# Nanobody substitutions against UPF0225 protein NCTC13184_06158

The target was UPF0225 protein NCTC13184_06158 from Actinomycetes, or possibly one domain of it. Its site combined a loop bearing charged and aliphatic side chains with neighbouring helix and strand surfaces rich in aromatic residues.

Target sequence: MADTFPERPDDTDRCPCGSGDEFGQCCGPRLDGTRPAPTAEALMRSRYTAFAVGDRDYLLRTWHPRTRPRRLVLDPAQRWISLQVFGTEAGGLFDDTGVVEFRATYRYDGRRGVLSECSRFARVDGRWVYVDGDIES

Starting nanobody (VHH) sequence: EVQLVESGGGVVQPGRSLRLSCAASGFTISNSLISWVRQAPGKGLEWIGDIAKEDDTDYNPSLKSLVTISRDDSTNTLYLQMNSLRAEDTAIYYCAKQGLGFNLGMALWGKGTLVTVSS

Folding the sequences together gives this model.
Amino acid sequence: MADTFPERPDDTDRCPCGSGDEFGQCCGPRLDGTRPAPTAEALMRSRYTAFAVGDRDYLLRTWHPRTRPRRLVLDPAQRWISLQVFGTEAGGLFDDTGVVEFRATYRYDGRRGVLSECSRFARVDGRWVYVDGDIES
Amino acid sequence: EVQLVESGGGVVQPGRSLRLSCAASGFTISNSLISWVRQAPGKGLEWIGDIAKEDDTDYNPSLKSLVTISRDDSTNTLYLQMNSLRAEDTAIYYCAKQGLGFNLGMALWGKGTLVTVSS
Repeated sequence: MADTFPERPDDTDRCPCGSGDEFGQCCGPRLDGTRPAPTAEALMRSRYTAFAVGDRDYLLRTWHPRTRPRRLVLDPAQRWISLQVFGTEAGGLFDDTGVVEFRATYRYDGRRGVLSECSRFARVDGRWVYVDGDIES
Repeated sequence: EVQLVESGGGVVQPGRSLRLSCAASGFTISNSLISWVRQAPGKGLEWIGDIAKEDDTDYNPSLKSLVTISRDDSTNTLYLQMNSLRAEDTAIYYCAKQGLGFNLGMALWGKGTLVTVSS
């Protein structure tokens, strides 16, 4: 059973979020704070990557203060495999709110799981943050 | 097959102590955030506390002096020790696992165990 997260990607590795870009040109700068996510989709992809590599601090600081959990525990036994974004509503460079619909697959204790979510995002002090979402079967 | 089952509830006199159990199956309790939550008759859910990796516990400040959460990894079981019970502690007690979704949704709840504090 996994008790540690995967190694953080090198900047030249394919980004875990499935964008097709290299990590250093995609989620890497989001996670390290040098280039915050410019759109709701970019934020959602960066948060997927954060879940995958176990970056709890990034998840908490990109969570809307009103919906942020009291505690967050990331379980390395939940191994994220892939992310597919189906669509967005607003969430662009000049928007203040956005919605991203996605499906993510993972393995948990050797078994496949699927997370489908319609996630809502907003800007707080000029930065995109995750608000909440509806999980679909 | 992922499941939480609470037990140990019943009728108890004021001032006494009671230990509740939460047995987990289908996942490893030591890698999870598990909470105790209660609901008194006619009231909303009240968070009691939780336990994370390496026995890292956190408690509702109003209950901290009266409750203790512990875990036995060998039996995959969580415990809630309650002391100096009062009538207002009458409630259904649940354990709940943090969800696997990005909003921590898909939480797993037990069915609850009833505690009645009564003379």

All structures and outcomes were computational predictions, and none was confirmed by experiment. Each variant was made from, and compared with, the best design so far, called the baseline. Substitutions were always in the binder.

## A52T

Binder A52, in CDR2, only grazed target R71 and V73. With threonine there, the variant was predicted to bind worse and was set aside. It could not be placed reliably on the target, so the contacts offered no explanation.

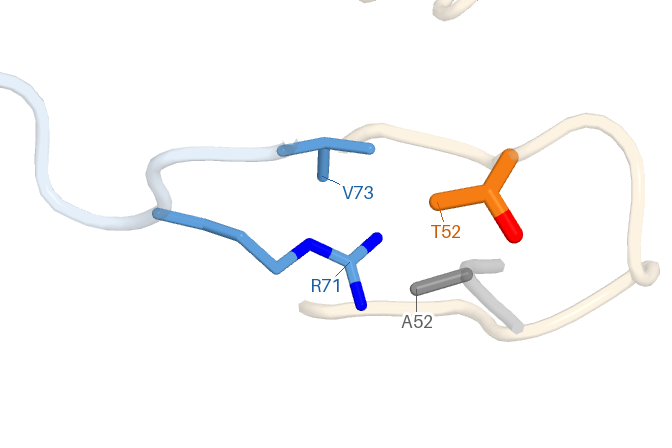
A52T beside target R71 and V73, with the old side chain in gray, the new one in orange and target residues in blue. Throughout, dashed lines are the polar contacts of just the one model drawn; only those that persist from model to model count as bonds in the text.

## L104G

In CDR3, binder L104 rested against target W63, P69 and L72. Glycine gave a predicted gain, and this variant became the baseline. G104 scarcely reached those residues, but binder Q98 gained a hydrogen bond to the target R71 backbone and contact with target L72. Binder K53, N103 and M106 lost some packing. Removing the side chain may have let the target loop settle closer to Q98.

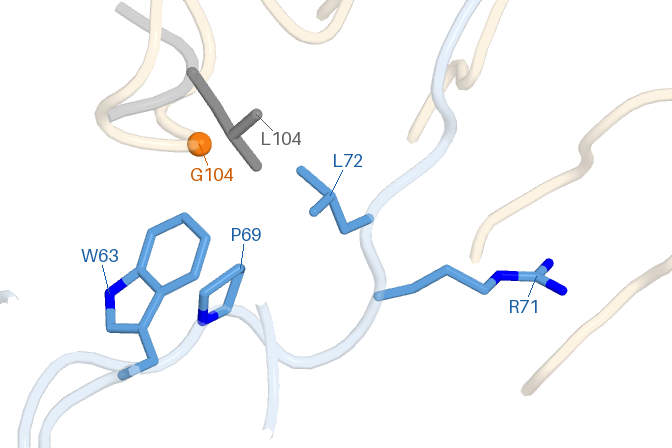
L104G with target W63, P69, R71 and L72.

## N103R

Binder N103, in CDR3, hydrogen-bonded to the backbone of target G133 and lay against I135. Arginine brought a large predicted loss and was not kept. No dependable pose emerged. The long, charged side chain probably could not reproduce the close backbone contact of a short amide.

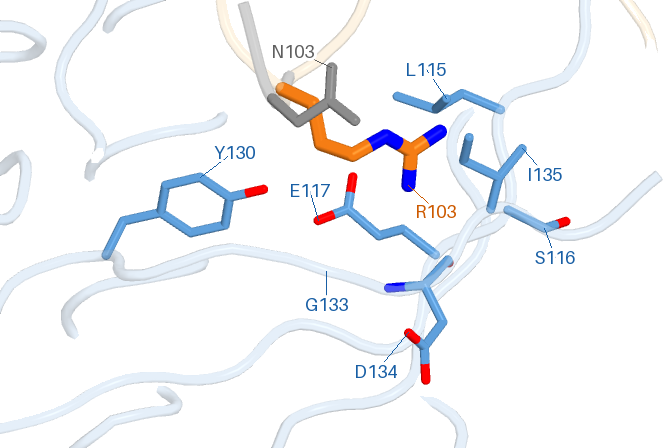
N103R near target Y130, G133 and I135.

## Q98W

The CDR3 residue Q98 formed hydrogen bonds to the target backbone at R71 and V73 and touched target L72. The tryptophan variant was predicted to bind far worse and was dropped. Its placement was uncertain, but a bulky indole plausibly could not replace an amide that both donates and accepts hydrogen bonds.

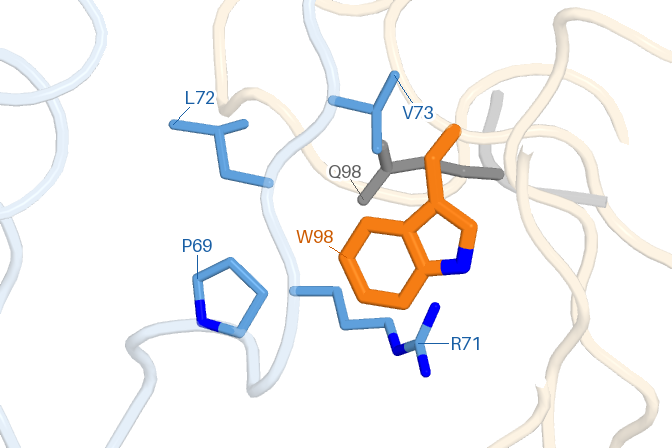
Q98W alongside target P69, R71, L72 and V73.

## F102L

Binder F102, in CDR3, sat among target Y48, F51, W80, L115 and the target's own F102. Substituting leucine produced a predicted loss, so phenylalanine stayed. Leucine kept these partners except Y48, while binder Q98 lost its contacts with target R71 and L72. The smaller side chain probably filled this aromatic pocket less completely.

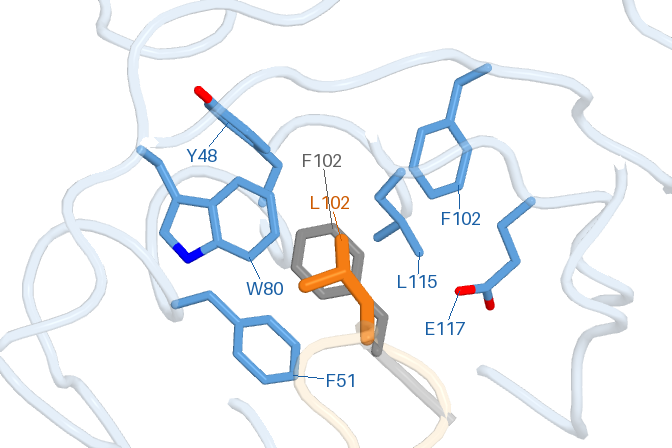
Binder F102L among target Y48, F51, W80, F102 and L115.

## D58E

In this baseline, D58 of CDR2 made only marginal contact with target R71. Glutamate left predicted binding about the same and was not adopted. The longer side chain lay against R71, while binder L100 lost contact with target Y108. Keeping the negative charge near the target's arginines may have made the exchange tolerable.

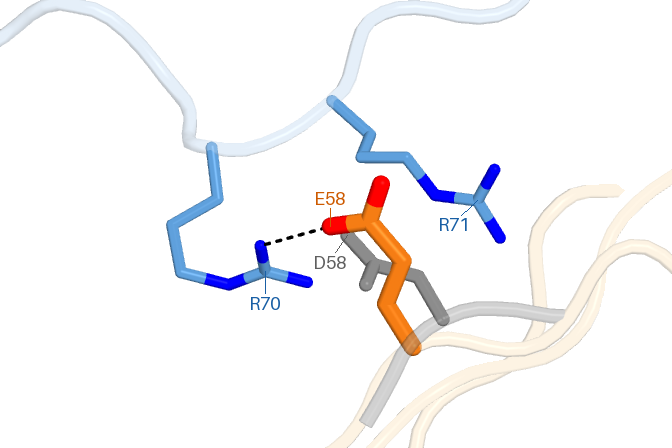
D58E beside target R70 and R71.

## I51W

Binder I51, in CDR2, lay just within reach of target R71. Tryptophan made little difference to predicted binding, and the baseline stood. The larger ring also only skimmed R71, suggesting that this side chain contributed little to the interface.

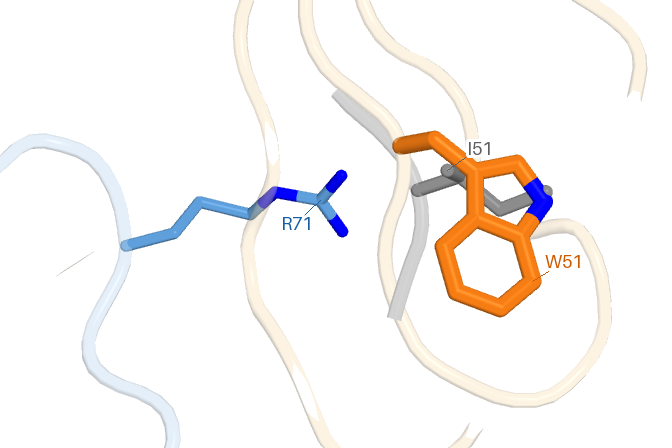
I51W near target R71.

## K53D

Binder K53, in CDR2, brushed target P76. The aspartate variant was predicted to bind better and became the baseline, which now carried L104G and K53D. D53 formed a salt bridge with target R56 and contacted target V73. In CDR1, F27 gained contact with target Y108, and N31 with target D75. Reversing the charge probably suited this arginine-rich part of the target.

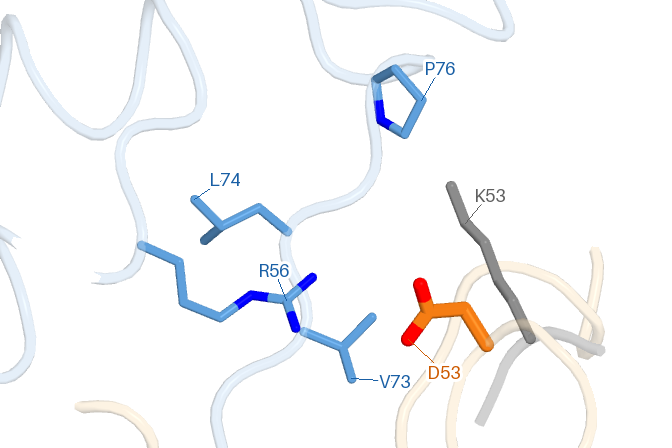
K53D with target R56, V73, L74 and P76.

## N31R

Binder N31, in CDR1, rested on target D75. Predicted binding was essentially unchanged with arginine, so asparagine was retained. R31 added a salt bridge to D75 and contact with target P76. The new ion pair may have only repaid the cost of desolvating and ordering a flexible side chain.

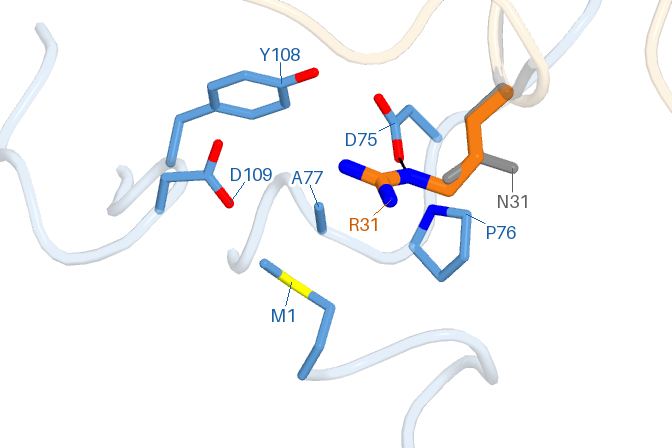
N31R near target D75, P76 and Y108.

## F102K

Lysine replaced binder F102, whose ring contacted target Y48, F51, W80, F102 and L115. The predicted loss was large, and the variant was discarded. K102 lay outside the pocket, in faint contact with target W63, E117 and Y130. Among other shifts, binder N103 lost its hydrogen bond to target G133. Burying a charge among hydrophobic residues was probably too costly.

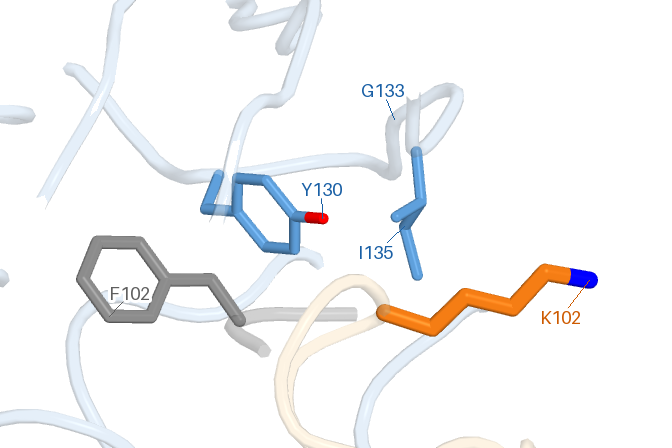
Binder F102K near target Y130, G133 and I135, with the earlier binder superimposed on the variant's pose.

## L33Q

In CDR1, binder L33 leaned on target R71 and V73. With glutamine, the nanobody was predicted to bind far worse, so leucine remained. No reliable complex was obtained. A polar amide may have been a poor partner for valine and the aliphatic stem of arginine.

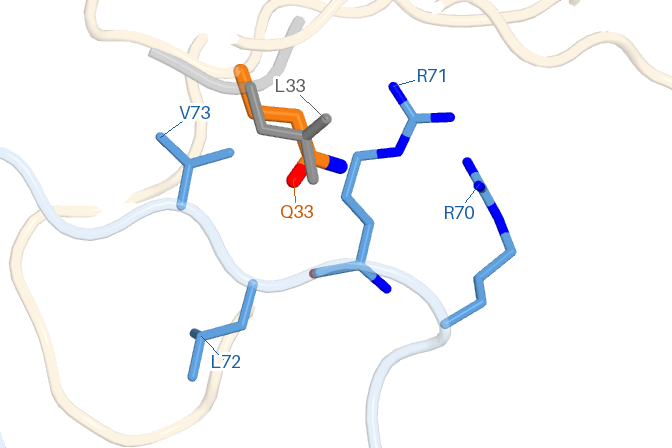
L33Q beside target R70, R71, L72 and V73.

## G104Y

Binder G104 only lightly touched target W63 and P69. Introducing tyrosine caused a large predicted loss, leaving the baseline in place. The ring contacted target W63, P69 and L72, and the residue hydrogen-bonded to the V73 backbone. However, binder Q98 lost its contacts with target R71 and L72, and binder D53 lost its salt bridge. Tyrosine seemed to make its own contacts at the expense of more useful ones.

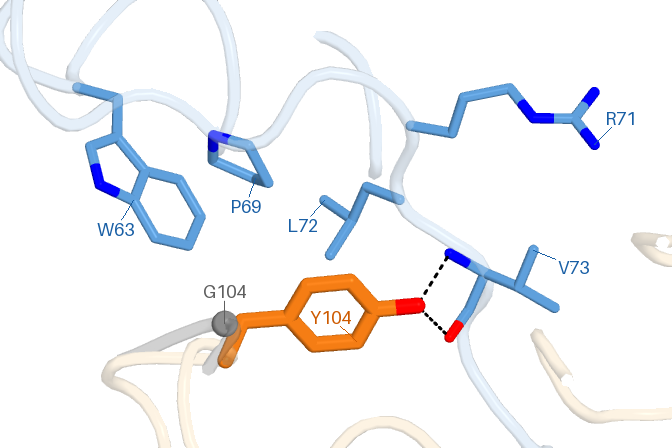
G104Y with target W63, P69, R71, L72 and V73.

## G104W

The same glycine, at the fringe of target W63 and P69, was changed to tryptophan. This variant was predicted to bind far worse and was not carried forward. Its pose was unresolved, but the result fitted the inference from leucine and tyrosine that bulk here hindered the approach of the target loop.

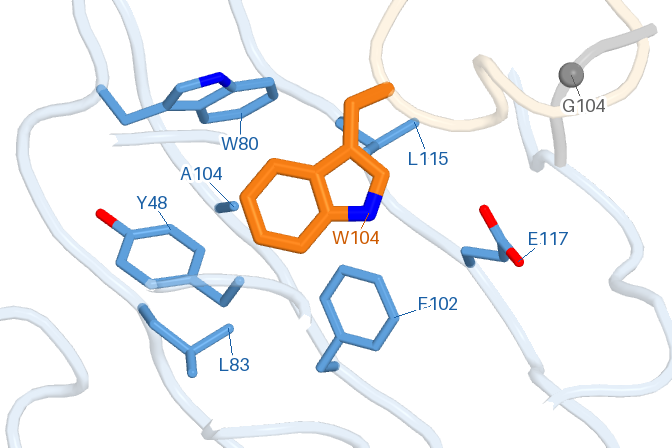
G104W superimposed on the earlier design's pose, with target Y48, W80, F102 and L115.

## D58G

In the current baseline, binder D58 formed a salt bridge with target R70. Glycine led to a predicted loss, and aspartate was kept. G58 had only a glancing contact with target R71, and binder F27, N31 and D53 each lost packing. Since glutamate had been tolerated earlier, the missing charge was a likely cause, although added backbone flexibility could also have contributed.

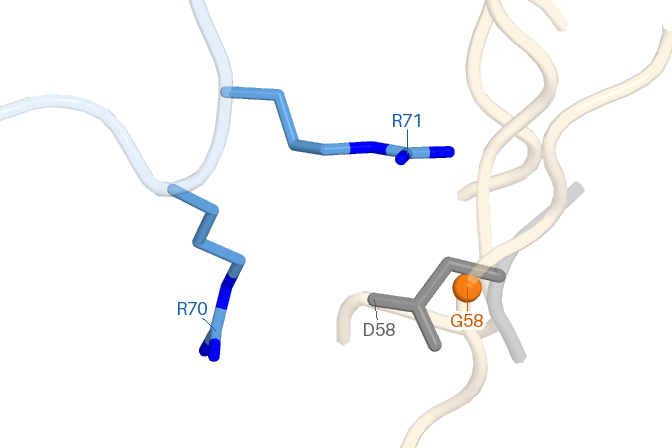
D58G next to target R70 and R71.

## F27I

Binder F27, in CDR1, lay against target Y108. The isoleucine variant was predicted to bind about as well and did not displace the baseline. I27 preserved the contact, although binder L100 lost its own with Y108. An aromatic ring appeared unnecessary at this position.

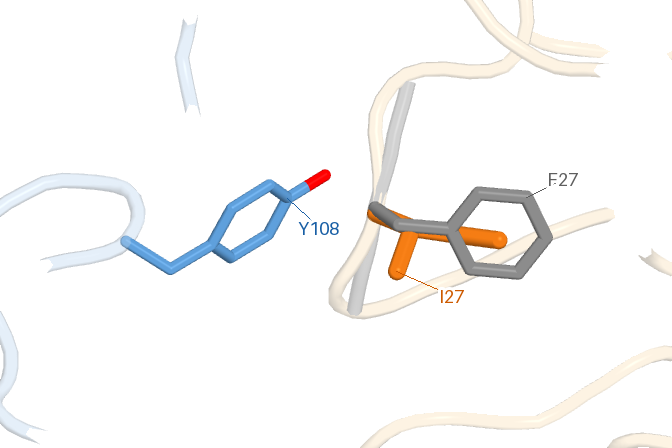
F27I beside target Y108.

## L100F

Binder L100, in CDR3, contacted target Q78, Y106 and Y108 and hydrogen-bonded to Q78 through its own backbone. Phenylalanine yielded a predicted gain and entered the baseline. F100 preserved all these interactions, and the backbone of binder T28 gained a hydrogen bond to target Y108. A flat ring may have fitted the tyrosines more closely and helped position Y108 toward CDR1.

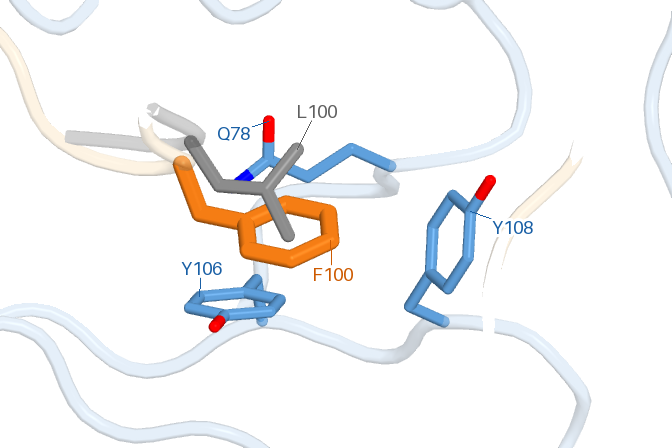
L100F with target Q78, Y106 and Y108.

## K53D, L100F and L104G together

The best design combined K53D, L100F and L104G. It was predicted to bind far better than the starting nanobody, and its interface was modelled with confidence. Binder D53 still contacted target V73, but its salt bridge to target R56 was absent from this model, leaving the importance of that pairing uncertain.

Final sequence: EVQLVESGGGVVQPGRSLRLSCAASGFTISNSLISWVRQAPGKGLEWIGDIADEDDTDYNPSLKSLVTISRDDSTNTLYLQMNSLRAEDTAIYYCAKQGFGFNGGMALWGKGTLVTVSS

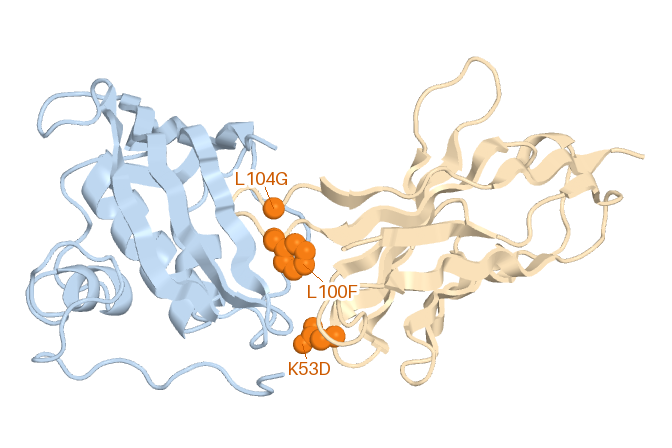
The final complex, with the target in pale blue, the binder in pale orange and the substituted side chains as orange spheres.

## What the target wanted from a binder

The predictions favored a CDR3 with phenylalanine at binder position 102, in the target's aromatic pocket, and at 100, against target Y106 and Y108. They also favored the amides of binder Q98 and N103, which bonded to the target backbone, and glycine at 104, which apparently left room for the target loop.

Outside CDR3, the preferred pattern was a hydrophobic L33 and an acidic CDR2, with aspartate at 53 and either acidic residue at 58. Binder D50 and D56 also paired with the target's loop arginines, and framework W47 touched target R70, although these positions were never varied. The substitutions tried at binder positions 27, 31 and 51 made little predicted difference.

In the binder, the predictions disfavored bulky replacements at 98, 103 and 104, a smaller or charged residue at 102, a polar one at 33, threonine at 52 and removal of the acid at 58. New contacts alone did not ensure a predicted gain, particularly when they displaced existing ones.